Designing a minibinder against an Actinomycetota RNA methyltransferase

The binder covers a patch of strands and loops on the target, an RNA methyltransferase from Actinomycetota. Methionines and other nonpolar side chains make up much of this surface, with arginines and lysines around them.

Target sequence: MAYDEDLAERIRDVVGSARDTSERKMFGGLAFLFGGHMGVVVLGGGGLMIRMAPEAAAALVDDISVAPMVMQGRELDGWLRVSAAAVADEPTLGEWIDRGAGFARSLPPKKPKSATKPAK

Starting binder, a helical protein of 90 residues: MKELTEKEEAEKLAEIFNAFKQMSDDERYDAIKAALKGIDDDDFFGAMVIFSEFAKGEFSEEEREAYLQALVELLSSSHIDSLYDKLVNQ

In silico complex, binder last:
Amino acid sequence: MAYDEDLAERIRDVVGSARDTSERKMFGGLAFLFGGHMGVVVLGGGGLMIRMAPEAAAALVDDISVAPMVMQGRELDGWLRVSAAAVADEPTLGEWIDRGAGFARSLPPKKPKSATKPAK
Amino acid sequence: MKELTEKEEAEKLAEIFNAFKQMSDDERYDAIKAALKGIDDDDFFGAMVIFSEFAKGEFSEEEREAYLQALVELLSSSHIDSLYDKLVNQ
Repeated sequence: MAYDEDLAERIRDVVGSARDTSERKMFGGLAFLFGGHMGVVVLGGGGLMIRMAPEAAAALVDDISVAPMVMQGRELDGWLRVSAAAVADEPTLGEWIDRGAGFARSLPPKKPKSATKPAK
Repeated sequence: MKELTEKEEAEKLAEIFNAFKQMSDDERYDAIKAALKGIDDDDFFGAMVIFSEFAKGEFSEEEREAYLQALVELLSSSHIDSLYDKLVNQ
């Protein structure tokens, strides 16, 4: 399963090298962390996943380009799927990144985890 | 409870996956959430991505092995034991 590398590069260009940001490869995607928390994720299947407060997420759903993230038939609270078409415009991509980064930075900071756990 | 080797973790996860085949989406979600209670929110998200790919049910043996290994690297031995106890040992 592959994620959209071009979208990831666009996100990387917006995020830059701010000292509280990092990237974490995950199965099926690439996560961007802010203050040690995932705020923006690129997964296979297109588009990006944005973390935010559940109430704020509900207000932004339009069921065309922005939908709740659904897993196992359940909405995953606080995660939105935003289509690649919806963020084709760079300022719009930036606004979505700001939302996810803002939420992640609002949480108590934590150290980014390593890509793998220690060998057993 | 002793820490498992990666091989032991993979073996338990394989049994967990077989148990998942007999469950509805709601049952799987509830079991995962209960077994992983207290897990870091980012790790829960990652686990849900992997489990959702498994729920689709159309993957090669190579893909299945990749899913198992990804969960071994993501979850602690205690998470895996909790899933196993809730789904396999009941």

On the target, the strands supply M26, M38, L43, M49 and W79, along with the basic R24 and R51. Loops supply F27, the stretch from M71 to L76, and lysines including K110. All structures and outcomes here are predictions from a model, and none has been checked in the laboratory. Each trial mutates the binder and is compared with the baseline, the best design up to that point.

1. Q: What does D25->N/V49->A do to the starting design? A: The pair is predicted to be harmful. In the binder's second helix, N25 rests against target Q72 just as the aspartate did. In the third helix, V49 lies against target M26, L43 and M71, whereas alanine only grazes the methionines. Binder R28 also loses its hydrogen bond to target Q72. Poorer filling of a nonpolar patch is the likely cause, though neither mutation is tested alone. The starting design remains the baseline.

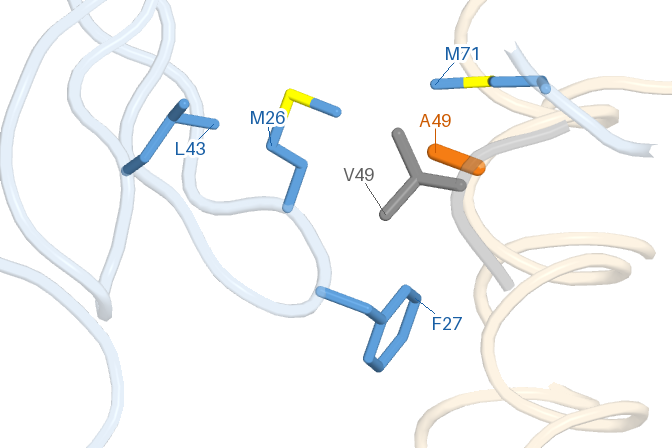
V49->A beside target M26, F27, L43 and M71, with the old side chain in gray, the new one in orange and target residues in blue. Dashes in these pictures mark polar contacts in a single prediction; the description keeps to bonds found in a majority of the models.

2. Q: How does G46->E, in the third helix, fare? A: It is expected to help. Glycine hardly reaches target M26, while glutamate lies against it and hydrogen-bonds to the backbone of target F27. Binder E53 also meets F27, and the hydrogen bonding to target Q72 passes from binder R28 and F51 to S52. Filling an empty spot probably contributes, and glutamate generally suits a helix better than glycine does. E46 joins the baseline.

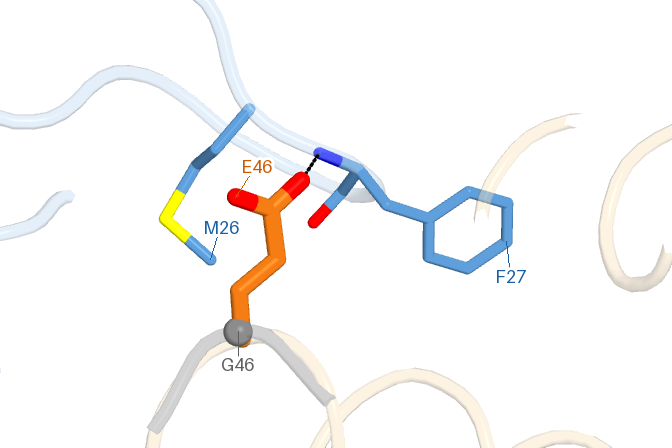
G46->E with target M26 and F27.

3. Q: What comes of F45->V/V49->F/V72->A? A: This design is more likely to bind, by the model. The aromatic ring effectively moves one turn along the third helix. V45 touches target M38 and W79, a smaller area than F45 covered, while F49 keeps target M26 and M71 and adds G28, L43 and M49. In the fourth helix, A72 gives up a backbone hydrogen bond to target K120. The ring may fit better in its new place, but this trial cannot divide the credit. All three mutations are carried forward.

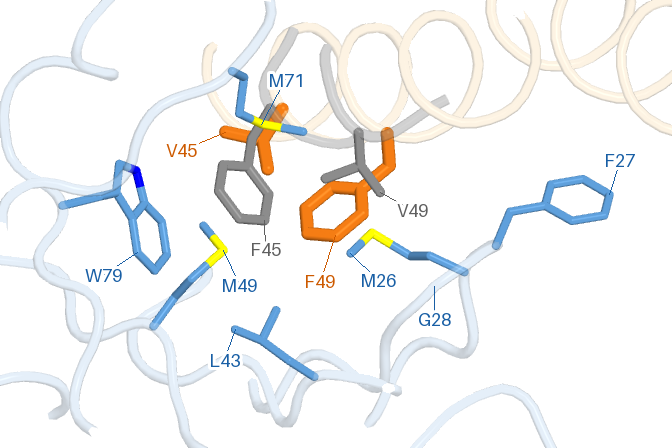
F45->V/V49->F among target M26, G28, L43, M49, M71 and W79.

4. Q: What is the effect of S52->E, further along the third helix? A: It is predicted to be harmless, with no clear benefit. Serine already hydrogen-bonds to target Q72. Glutamate does so too, adding a bond to that residue's backbone and contact with target M71. The cost of pinning down a flexible, charged side chain may offset these gains. The baseline keeps S52.

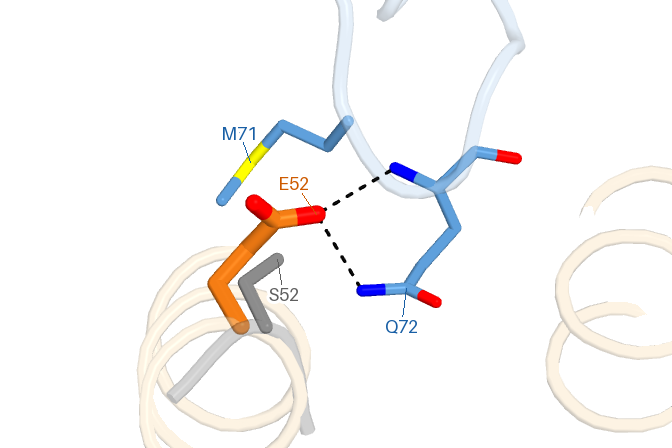
S52->E next to target M71 and Q72.

5. Q: What happens with D42->R, near the start of the third helix? A: The result is expected to be a much weaker binder. D42 forms salt bridges with target R51 and K110, hydrogen-bonds to the backbone of M38 and nestles against H37 and M38. Arginine loses those polar links and brings positive charge close to target R24 and K110, and the binder shifts on the surface. This basic corner appears to need an acidic partner, so D42 stays.

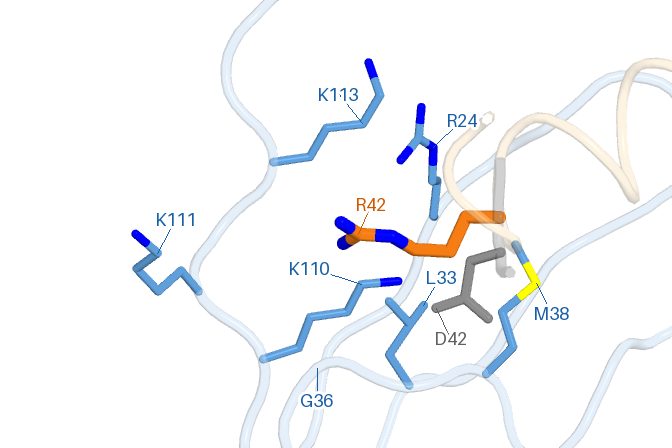
D42->R amid target R24, L33, M38, K110 and K113.

6. Q: How does the design respond to F49->W? A: It becomes less likely to bind, by the model. Tryptophan keeps most of the phenylalanine's partners, trades target G28 for G29 and V41, and hydrogen-bonds to the backbone of target F27. These contacts do not explain the decline, though the larger ring may fit the space less comfortably. F49 is retained.

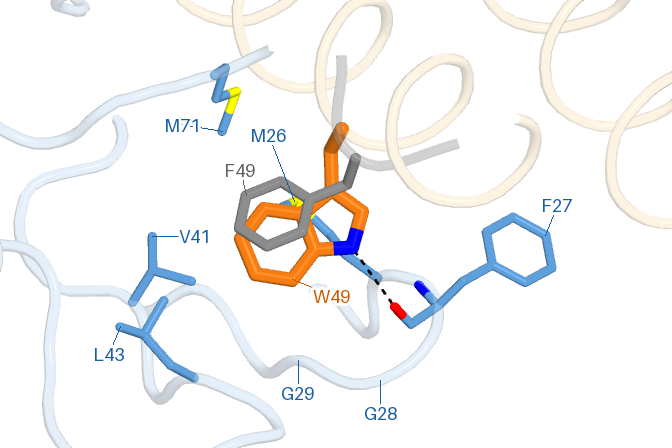
F49->W with target M26, F27, G29, V41, L43 and M71.

7. Q: What does D40->S do in the loop before the third helix? A: The model predicts a harmless change. The salt bridge to target K110 disappears, and serine only brushes the lysine. Binder D42 also pairs with K110, which may make this bridge dispensable. With nothing gained, the baseline keeps D40.

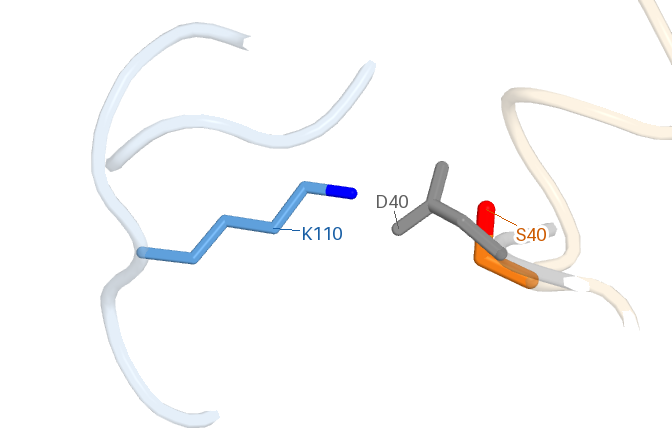
D40->S near target K110.

8. Q: How does A70->L, in the fourth helix, turn out? A: It is expected to hurt. Both alanine and leucine sit against target F27, but with leucine present, binder A66 loses touch with that ring and binder F49 picks it up. The extra bulk may disturb a close fit between the helix and F27. The mutation is dropped.

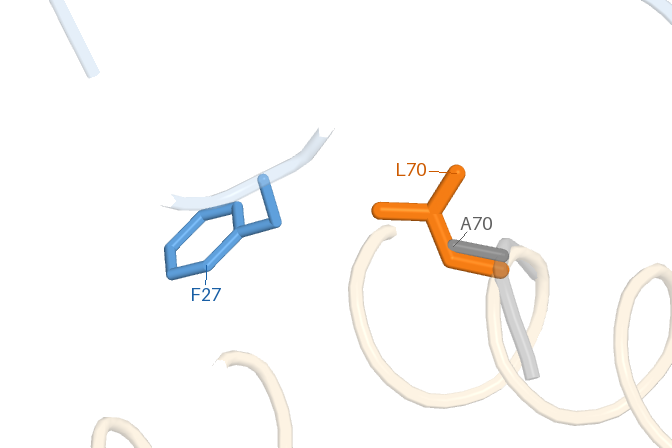
A70->L against target F27.

9. Q: What follows from V45->F, which restores the starting residue? A: It is predicted to be very harmful. Phenylalanine keeps valine's partners, target M38 and W79, and also reaches target M26, M49, M71 and L76. However, binder D42 loses contact with target H37, binder F44 with target L76, and binder A66 with target F27. Binder F49 already occupies much of the same methionine patch, so a second ring may crowd it and unsettle the neighbors. V45 stays.

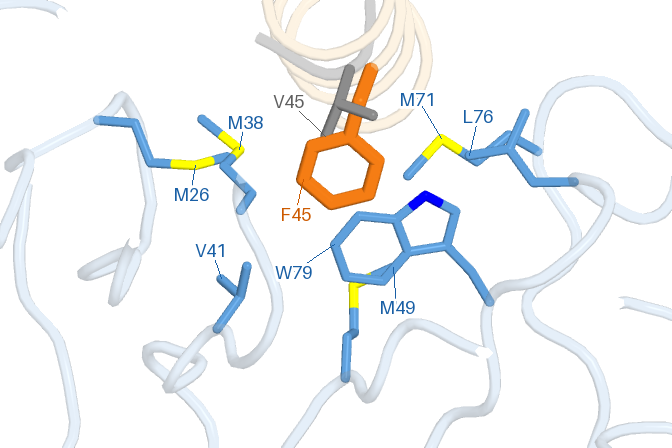
V45->F among target M26, M38, M49, M71, L76 and W79.

10. Q: What about S52->E/A55->T, both in the third helix? A: Together they are expected neither to help nor to hurt. E52 again touches target M71 and hydrogen-bonds to the side chain and backbone of Q72. T55, like alanine, scarcely reaches Q72, while the backbone of binder F51 gains a hydrogen bond to it. As in trial 4, extra bonds here bring no evident reward, and the baseline is unchanged.

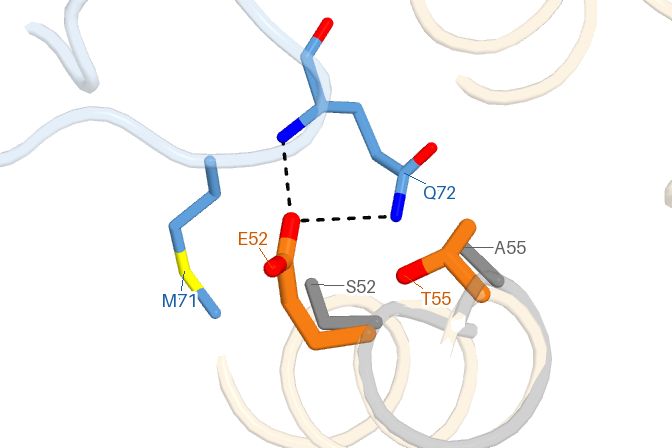
S52->E/A55->T beside target M71 and Q72.

11. Q: How does D42->F compare with the baseline? A: By the model, it is far less likely to bind. The ring lies against target R24, M26, A31 and M38, but cannot replace the aspartate's salt bridges or its hydrogen bond to the M38 backbone. Binder E46 also loses a salt bridge to target R24. Since both a neutral and a positive replacement do badly, losing the aspartate's polar network seems to matter beyond any charge repulsion. D42 is kept.

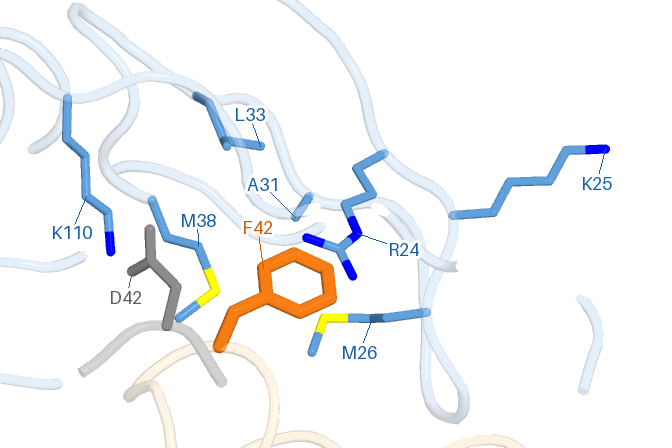
D42->F with target R24, M26, A31, M38 and K110.

12. Q: What does F49->M do? A: This swap is predicted to be harmless. Methionine holds on to target M26, G28 and M71 but not L43 or M49, and binder I50 comes against target F27. A long, flexible nonpolar chain seems an adequate substitute for the ring. It offers no advantage, so the baseline keeps F49.

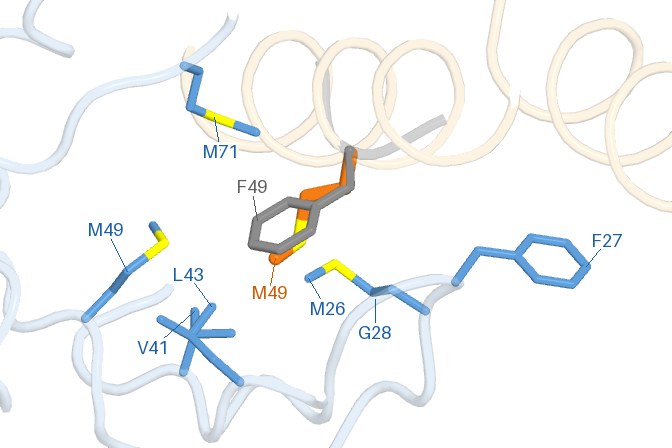
F49->M among target M26, G28, L43, M49 and M71.

13. Q: What is the outcome of D25->P/D26->T, at the start of the second helix? A: The pair is predicted to be helpful. P25 rests on target Q72, which D25 only skims in the baseline. T26 replaces a backbone hydrogen bond to target R74 with a backbone-to-backbone bond to Q72, and lies against G73 and R74. Binder R28 regains its hydrogen bond to Q72 as binder S52 loses its own. Proline often suits a helix's first turn and may steady it against this loop, though the two effects are not separated. Both mutations enter the baseline.

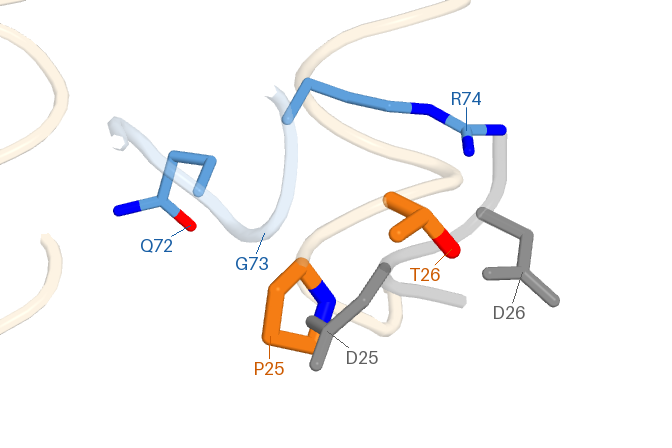
D25->P/D26->T along target Q72, G73 and R74.

14. Q: How does E3->D/T5->Q/E9->D, near the binder's N terminus, fare? A: The set is expected to be harmless. Loop positions 3 and 5 have no lasting contact with the target before or after. In the first helix, the shorter D9 loses the salt bridge that E9 makes with target K120. That lysine ends the target sequence and is probably mobile, so the bridge may be worth little. None of these mutations is adopted.

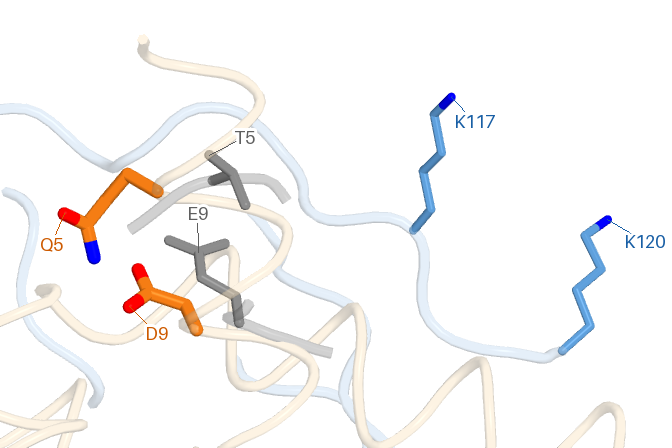
T5->Q/E9->D, shown with target K117 and K120.

15. Q: What results from Y29->N/D40->V? A: A much weaker binder is expected. In the second helix, Y29 lies against target R74, whereas asparagine hydrogen-bonds to the backbone of Q72. Binder P25 and T26 lose their hold on target Q72 and G73, and V40 gives up the bridge to target K110. Trial 7 shows that this bridge can be spared, which casts suspicion on the lost ring, although valine could do harm of its own. The baseline stands.

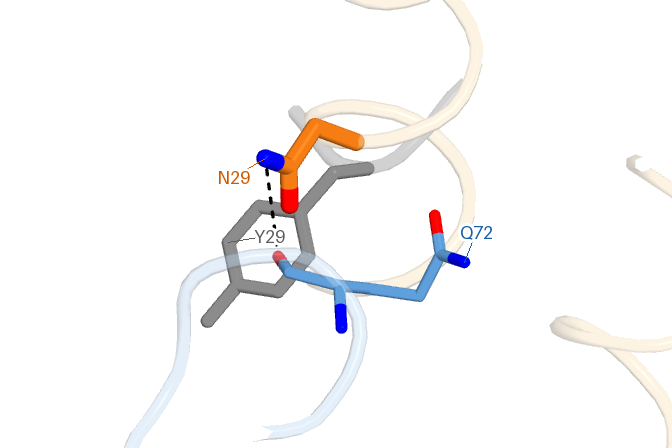
Y29->N near target Q72, with the old binder superimposed on the new pose.

16. Q: What does F49->V, a return to the starting residue, do here? A: It is expected to hurt. Valine touches target M26, G28 and M71 but not L43 or M49, and binder E53 parts from target F27. Methionine has the same partners at no apparent cost, so those partners alone do not explain the result. A short, branched side chain may simply fill the space less well. F49 remains.

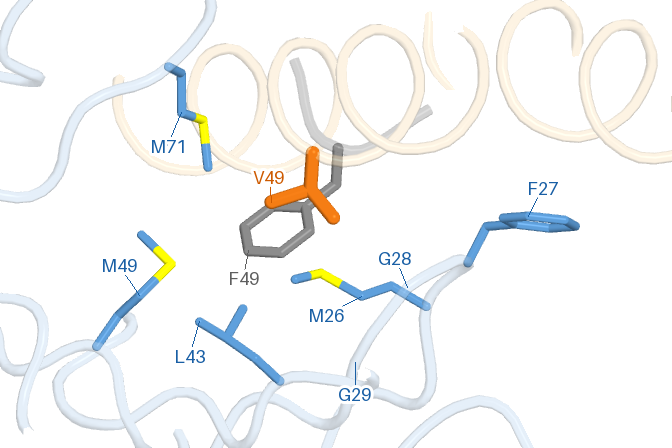
F49->V with target M26, F27, G28, L43, M49 and M71.

17. Q: How does F49->M/I50->V turn out? A: The design is about as likely to bind as the baseline, by the model. Methionine again covers target M26, G28 and M71. Next to it, V50 settles against target F27, which I50 hardly touches, while binder V45 loses contact with target M38. These small gains and losses may cancel, and neither mutation is kept.

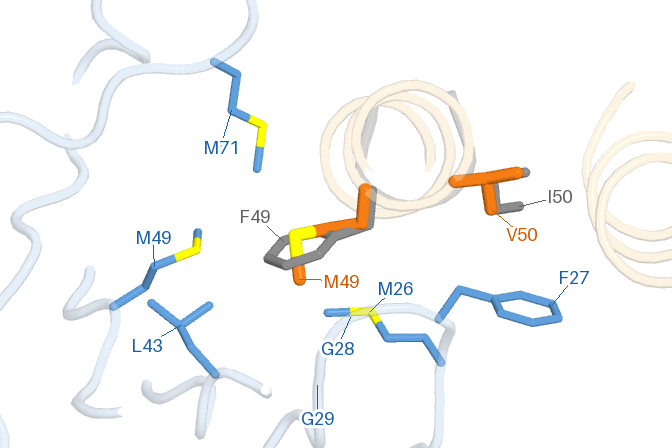
F49->M/I50->V beside target M26, F27, G28 and M71.

18. Q: What is the effect of Y29->F? A: It is predicted to be harmless. Phenylalanine lies against target R74 as tyrosine does, so the hydroxyl appears unnecessary. This fits the idea that the ring is what counts, since aromatic faces pair well with arginine. The baseline keeps Y29.

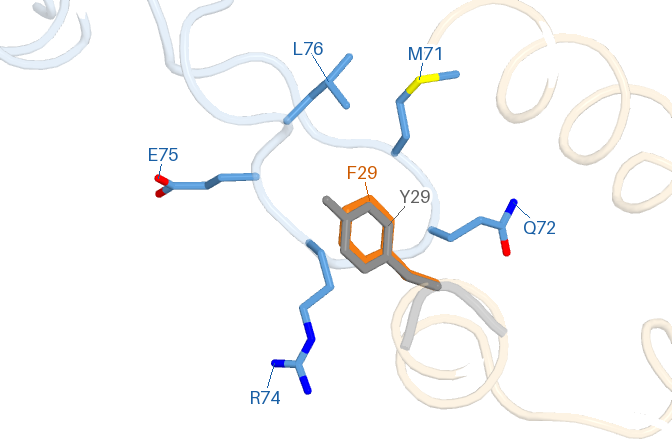
Y29->F with target Q72, R74 and neighboring loop residues.

The best design overall comes from trial 13 and carries D25->P/D26->T/F45->V/G46->E/V49->F/V72->A. It is expected to be a much stronger binder than the starting design, and the model is confident in its interface.

Final sequence: MKELTEKEEAEKLAEIFNAFKQMSPTERYDAIKAALKGIDDDDFVEAMFIFSEFAKGEFSEEEREAYLQALAELLSSSHIDSLYDKLVNQ

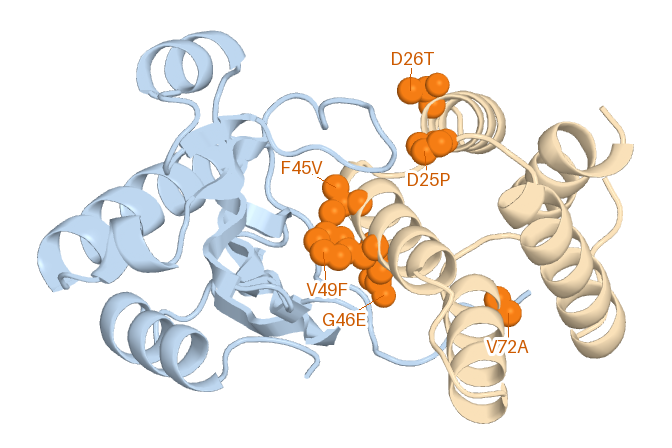
The whole final complex, with the target in pale blue, the binder in pale orange and side chains that differ from the start as orange spheres.

What this target wants from a binder, according to the predictions, is chiefly a well-fitted third helix. They favor aspartate at binder position 42, facing target R51, K110 and the M38 backbone, and glutamate at 46, against target M26 and R24. For the methionine-rich patch they favor phenylalanine or methionine at 49, with the smaller valine at 45. Along the target's Q72 to R74 loop, they favor proline and threonine together at binder positions 25 and 26, and probably an aromatic ring at 29. Alanine suits position 70, beside target F27.

The predictions argue against arginine or phenylalanine at 42, phenylalanines at both 45 and 49, tryptophan or valine at 49, leucine at 70, and asparagine at 29 combined with valine at 40. The salt bridges from binder positions 9 and 40 look dispensable, and extra hydrogen bonds from 52 earn nothing clear. Here, the fit of a side chain appears to matter more than how many target residues it touches.